Substitutions in a minibinder against a DUF4241 domain-containing protein

The target is a bacterial DUF4241 domain-containing protein.

Target sequence: MNKKIQEKWKEGWLPGYDCITYGNGTITIANTYNVILTETNENKRYWFPLCDTTLEGLEKYDEDIWTECDIFHSAFEYENQKFVFGDGAMGNEGYIASTTLTGDLNWAIFFTFSNPIHKAEVIDHHLICYGDSGVIMIDIDLNNITQIKVTYQNI

Starting binder sequence: SSDIIVEANDPGNVDLIAQLQKDINDPEEVERLIAEFEQRLEEFGADSEELDAFIDVLRERLAELQ

Here is the predicted structure of the unmutated complex.
């Protein structure tokens, strides 16, 4: 457990990148890439992990990494953990996190593109979460949370 | 012809991520990241100068460590 990450999480703060923040202090930093097939107007967003680092490593290069997440969480329990999800600080931002039943952070995923995450469910070991009024669907493989797939829905 | 547009979400993170990649000191970790990156590039299937630059940073770092 990384003490600073746990304190920040409980105060409603996450690193404000497309990243996975682990409760132990490791961070997987990603970028996302939209691929648009102009012939069909199909839009795919790839969540592309680019580097593993630590909180200390990240703070070496950026003076203010923390962004506010909403303090009024939506949550549900699943297999001895709690999934918590909601808004980032900006209207295009969202997050989803796993905590222990007592509220310690296992991991959090921050999205700079999803809008607020307003719904989530687990289907066959995949955590499916929805942003932008359901237009953005994010599929997280609970057996390997770096496997994130983003699909745009027609509604 | 197939028209494909690739747009990065936040170009401001490019320099930060490249610096973090250069800070990796364990050659086995760099090797694992390169292997994962190559697999994801194959799945991505489109050209990206930014992604090519990132894997080049990792390859250069590996050479420095060996």
């Amino acid at each position: 457990m990384n003490k600073k990450i746990q304190e920040k999480w409980k105060e409603g703060w996450l690193p404000g990148y497309d990243c996975i923040t682990y409760g132990n202090g490791t961070i997987t930093i990603a970028n996302t890439y939209n691929v648009i097939l102009t012939e069909t107007n199909e839009n795919k967003r790839y969540w592309f992990p680019l580097c593993d680092t630590t909180l200390e490593g990240l703070e070496k290069y950026d003076e203010d990494i923390w962004t506010e997440c909403d303090i009024f969480h939506s949550a549900f329990e699943y297999e001895n953990q709690k999934f918590v999800f909601g808004d980032g600080a900006m209207g295009n931002e969202g997050y989803i996190a796993s905590t222990t039943l007592t509220g310690d952070l296992n991991w959090a995923i921050f999205f700079t593109f999803s809008n607020p995450i307003h719904k989530a469910e687990v289907i066959d070991h995949h955590l499916i979460c929805y942003g932008d009024s359901g237009v953005i669907m994010i599929d997280i493989d609970l057996n390997n949370i770096t496997q994130i797939k983003v699909t745009y829905q027609n509604i | 012809s197939s028209d494909i547009i690739v747009e990065a979400n936040d170009p401001g993170n490019v320099d930060l991520i490249a610096q973090l990649q250069k800070d990796i000191n364990d050659p086995e970790e760099v090797e694992r990241l390169i292997a994962e990156f190559e697999q994801r590039l194959e799945e991505f299937g489109a050209d990206s100068e930014e992604l090519d630059a990132f894997i080049d940073v990792l390859r250069e770092r590996l050479a420095e460590l060996q």

All structures and binding outcomes here are computational predictions, not measurements.

Round 1. Q: In binder helix 2, R40 rests on target F48 and P49 and hydrogen-bonds to T146. Does R40Y affect predicted binding at all? A: Yes, it weakens it greatly. The variant cannot be placed reliably, so no contacts explain the loss. The starting design remains the parent sequence, on which the next substitution is made.

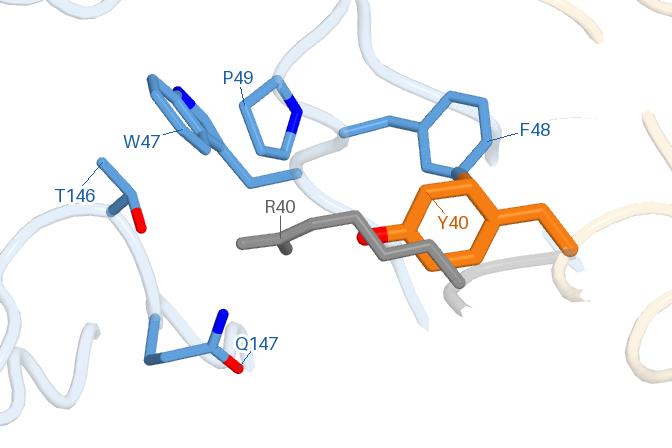
R40Y, with the old side chain gray, the new one orange, and target residues including F48, P49 and T146 blue. Here and below, any dashes link polar atoms that lie close in one sampled model; a bond that most other predictions lack is treated as absent in the text.

Round 2. Q: In binder helix 1, L20 touches target T53, L58 and Y61. Does L20F raise predicted binding? A: No, it lowers it sharply. The binder shifts, F20 meets target Y33, and binder L16 loses target Y17, L58 and Y61. The ring is probably too bulky for the original site.

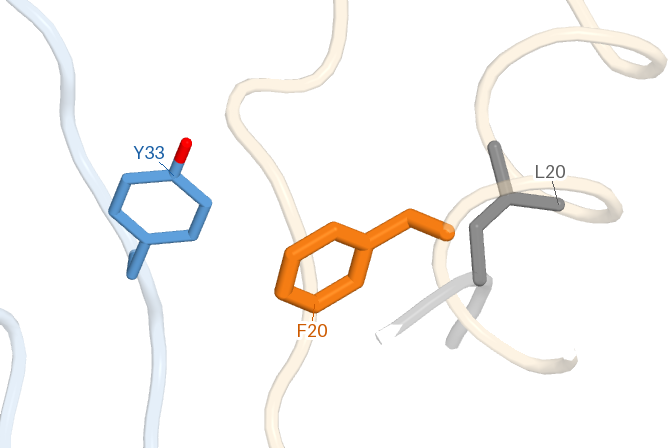
L20F with target Y33, the old binder overlaid on the new pose.

Round 3. Q: Binder Q19, in helix 1, lies against target Y61. With Q19N, would binding suffer? A: No, it is predicted to improve. N19 still touches Y61, so the contacts leave the gain unexplained, though a shorter amide may cost less to hold in place. Q19N enters the parent sequence.

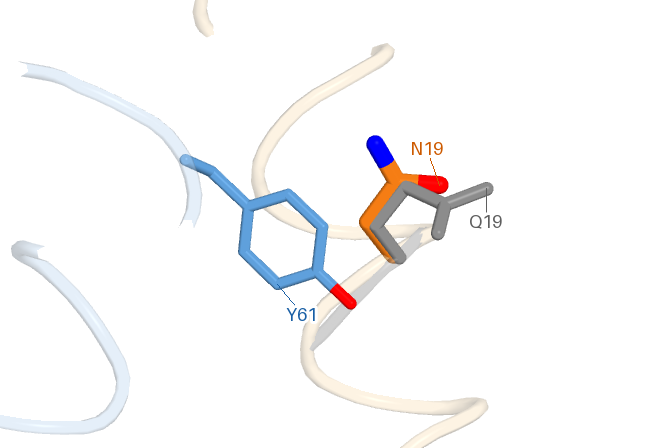
Q19N with target Y61.

Round 4. Q: Binder E36, in helix 2, grazes target T146. Does E36R do anything to binding? A: Not really, the prediction is neutral. R36 only brushes target P49, suggesting a position too peripheral for charge reversal to matter. The parent sequence keeps E36.

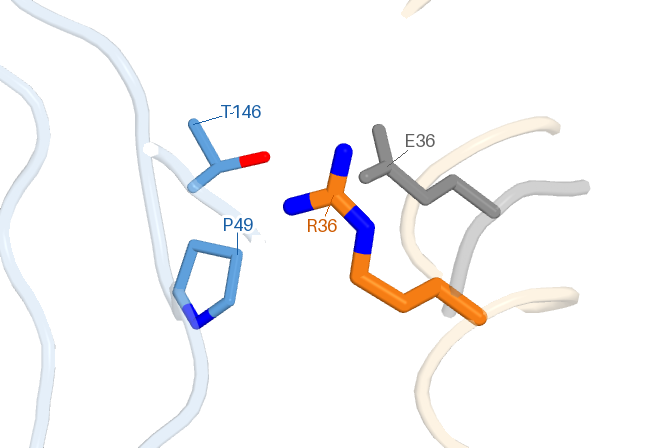
E36R with target P49 and T146.

Round 5. Q: With N19 in place, binder R40 touches target F48 and P49 and hydrogen-bonds to the T146 backbone. Say whether R40Y raises binding now. A: It doesn't; predicted binding falls steeply. Y40 keeps only F48, perhaps because a rigid ring cannot follow arginine's flexible path. R40 stays.

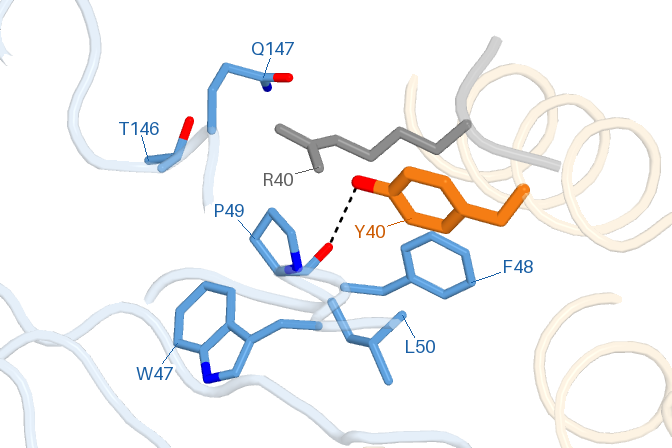
R40Y with target F48, P49, L50 and T146.

Round 6. Q: In binder helix 3, L51 sits against target Y33 and F48. Would binding suffer with L51M? A: Yes, severely, in the prediction. M51 touches both rings, and binder N9 gains a hydrogen bond to target R45, so the contacts do not explain the drop. Branched leucine may simply fit better, and it is retained.

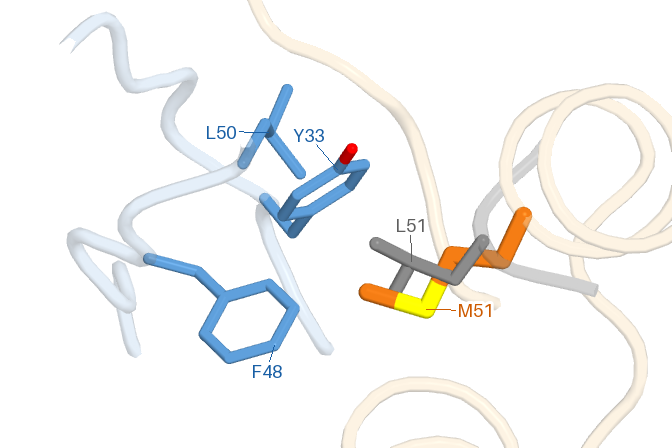
L51M with target Y33, F48 and L50.

Round 7. Q: E7, on the binder's strand, only skims target Y33. Does E7Y change predicted binding? A: Not appreciably. Y7 lies against target N34 and I36 and pairs with the N34 backbone. Glutamate makes that same backbone bond in the starting design, so the side chain probably matters little. E7 stays.

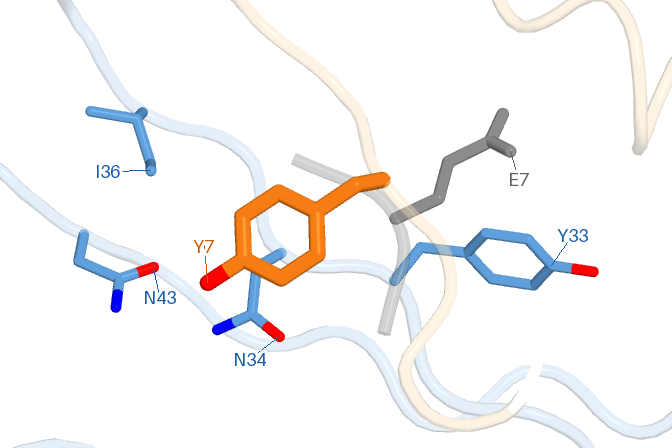
E7Y with target Y33, N34 and I36.

Round 8. Q: Binder I5, also on the strand, lightly touches target N34 and V35. Say whether I5N raises binding. A: It doesn't; predicted binding falls. N5 pairs with the backbone of target I36, as isoleucine does in the starting design. Asparagine's lower tendency to form strands may be the cost, and I5 is kept.

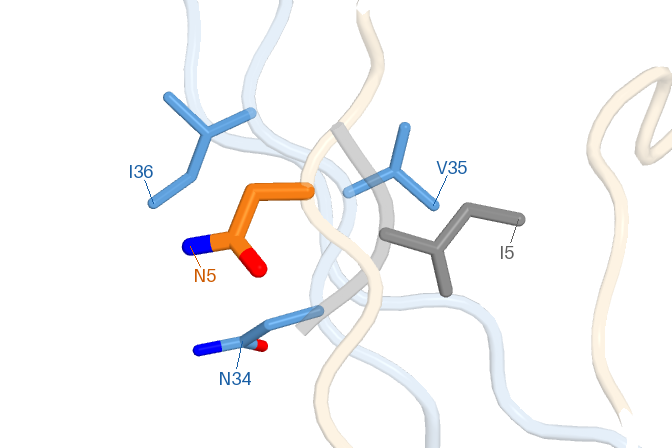
I5N with target N34, V35 and I36.

Round 9. Q: Binder L20 now contacts target C51, T53, L58 and Y61. Would L20I hurt binding? A: No, computed binding improves. I20 keeps all but L58. Binder D10 gains a backbone hydrogen bond to target N31 and binder N13 reaches target Y17, while binder Q21 leaves target C51. Unlike phenylalanine, isoleucine changes shape without adding bulk, which may seat the helix better. L20I joins the parent sequence.

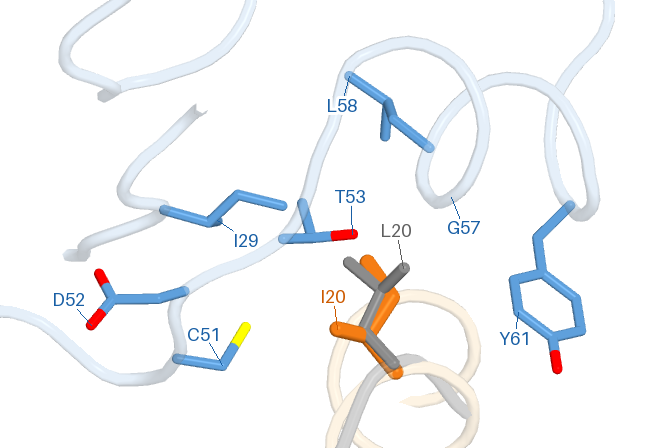
L20I with target C51, T53, L58 and Y61.

Round 10. Q: Binder F37, in helix 2, presses on target F48 and L50. Does F37Y matter to binding? A: Yes, predicted binding is much weaker. Y37 keeps L50 but loses F48, while binder N9 gains a hydrogen bond to target R45. The added hydroxyl probably suits this nonpolar patch poorly. F37 stays.

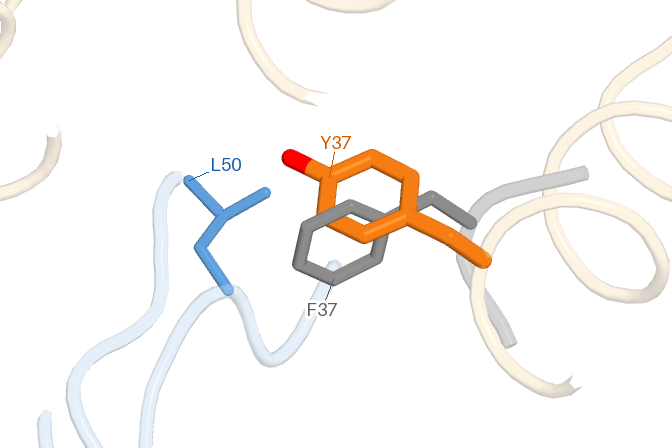
F37Y with target L50, the old binder overlaid on the new pose.

Round 11. Q: Binder loop residue D10 hydrogen-bonds through its backbone to target N31. Does D10F raise predicted binding? A: No, it lowers it drastically. No dependable bound structure emerges, so the cause is uncertain, but the loop may need a small polar residue. D10 is retained.

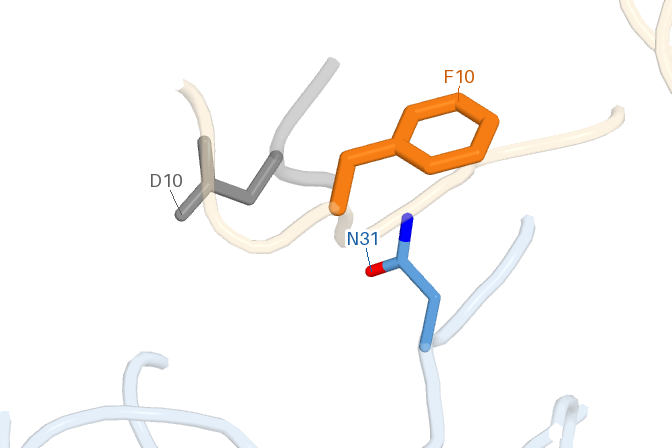
D10F with target N31, the variant overlaid on the earlier design's pose.

Round 12. Q: In the same binder loop, N9 hydrogen-bonds to target D18 and T112, and touches T32 while pairing with its backbone. Would binding suffer with N9Q? A: No, it is predicted to strengthen. Q9 keeps the T32 contacts and trades the others for a hydrogen bond to target N34 and packing against F113. Its extra methylene probably brings those partners within reach. N9Q is carried forward.

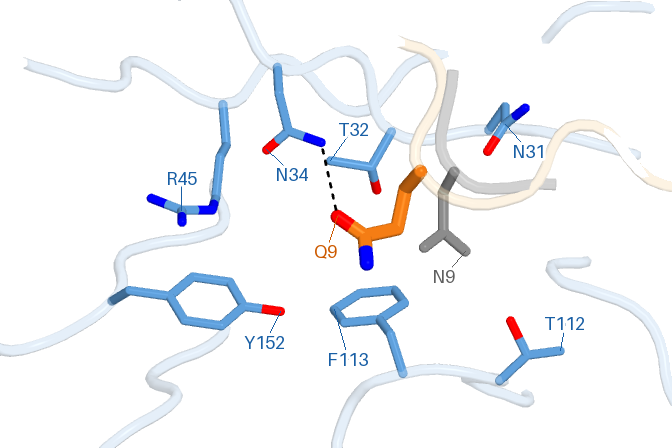
N9Q with target T32, N34, T112 and F113.

Round 13. Q: Binder A8, on the strand, lies against target Y33. Does A8F affect binding? A: Yes, predicted binding weakens greatly. The variant's placement is too uncertain to give contacts, but a ring plausibly cannot fit where a methyl group sits. A8 stays.

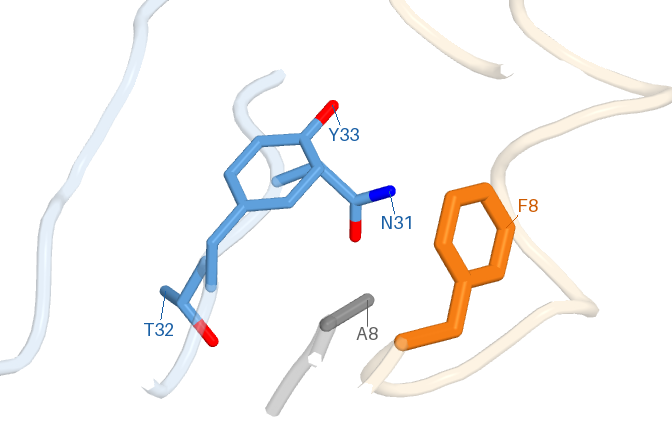
A8F with target N31, T32 and Y33.

Round 14. Q: In the current parent sequence, binder R40 rests only on target F48. Say whether R40Q raises binding. A: It doesn't; modelled binding drops sharply. Q40 still touches F48, but binder Q9 loses target F113. Since tyrosine also fares badly, arginine's length or charge may matter, though the contacts do not settle this. R40 is kept.

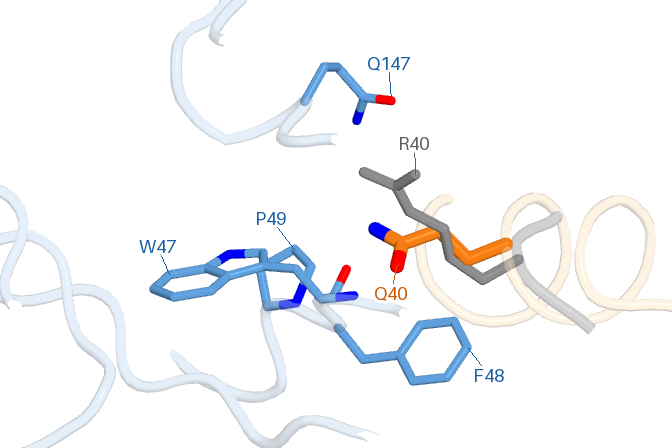
R40Q with target W47, F48 and P49, the old binder overlaid on the new pose.

Round 15. Q: Binder F37 still contacts target F48 and L50. With Q9 present, would F37Y harm binding? A: Yes, predicted binding suffers badly. Y37 touches L50 and hydrogen-bonds to its backbone, but binder Q21 loses its own bond there. Binder Y37 and L51 both miss target F48, and binder N13 leaves target Y17. Accommodating the hydroxyl seems to disturb the surrounding fit, and F37 stays.

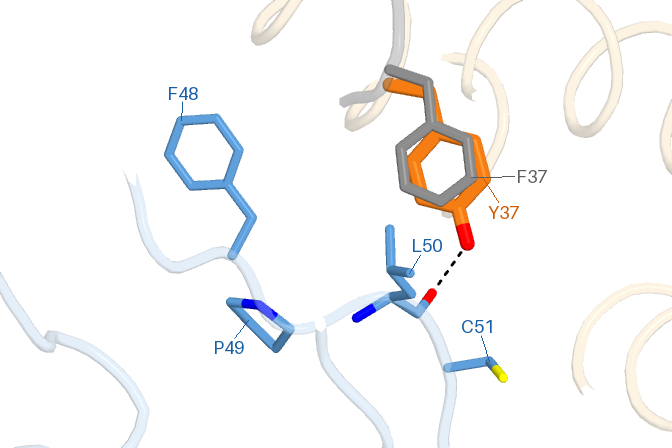
F37Y with target F48, P49, L50 and C51.

Round 16. Q: Binder D10, bonded through its backbone to target N31, lies near the like charge of target D18. Does D10R alter predicted binding? A: Yes, it weakens it greatly. R10 keeps the N31 bond, hydrogen-bonds to the backbone of target G16 and touches Y17 and T112, but binder Q9 loses target N34 and F113. As with phenylalanine, a large side chain may distort the loop, outweighing any relief of repulsion. D10 stays.

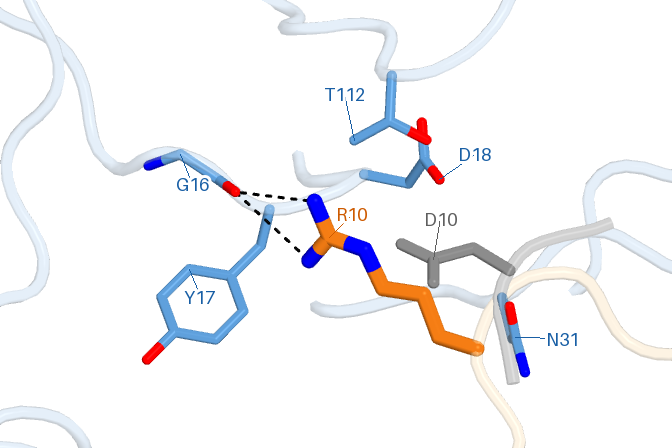
D10R with target G16, Y17, D18, N31 and T112.

Round 17. Q: Binder I17, in helix 1, nestles against target I29 and L50. Does I17R raise binding? A: No, computed binding falls steeply. The binder shifts, R17 lands on target Y17, and binder Q9 loses its packing on target T32 and F113 and its bond to N34. The nonpolar site probably cannot accommodate a long, charged side chain. I17 is retained.

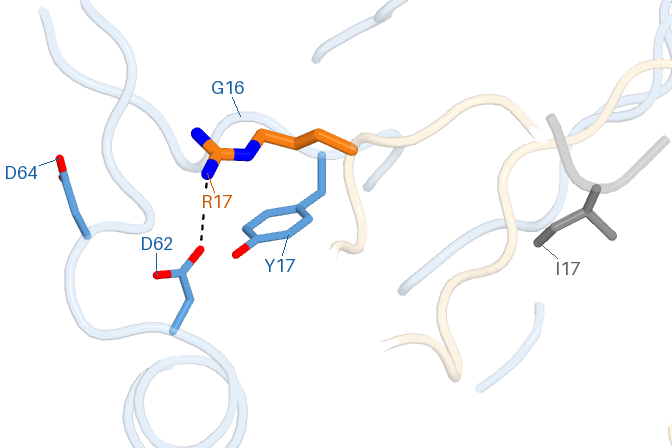
I17R with target G16, Y17, D62 and D64, the old binder overlaid on the new pose.

The best design combines Q19N, L20I and N9Q. It is predicted to bind far better than the starting design, with a confidently modelled interface.

Final binder sequence: SSDIIVEAQDPGNVDLIANIQKDINDPEEVERLIAEFEQRLEEFGADSEELDAFIDVLRERLAELQ

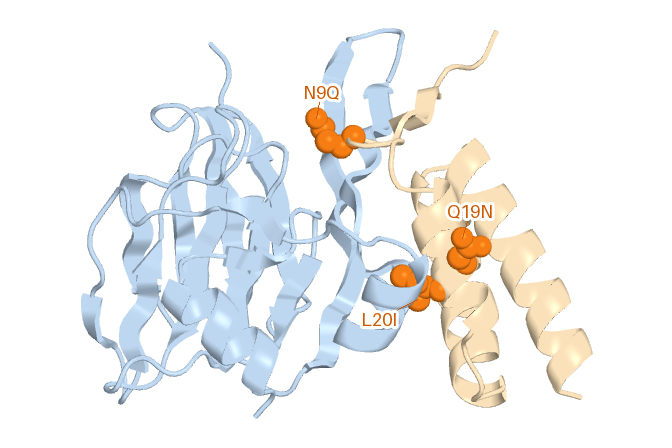
The final complex, with the target pale blue, the binder pale orange and the side chains changed by N9Q, Q19N and L20I as orange spheres.

The predictions favor a binder whose strand and flanking loops pair with the target backbone from T32 to T38. On the binder, that means strand-forming isoleucine at 5, small alanine at 8, glutamine at 9 to reach target N34 and F113, and aspartate at 10. In helix 1, they favor isoleucine at 17 against target I29 and L50, isoleucine at 20 against target C51, T53 and Y61, and a short amide at 19. Around target Y33, F48 and L50, they favor keeping binder F37, R40 and L51.

Binder positions 7 and 36 tolerate the substitutions tried, without predicted gain. The predictions disfavor bulky residues at binder positions 8, 10 and 20, asparagine at 5, arginine at 17, and tyrosine or glutamine at 40. Even the conservative F37Y and L51M carry a large predicted cost, so the packing around target F48 appears best left intact.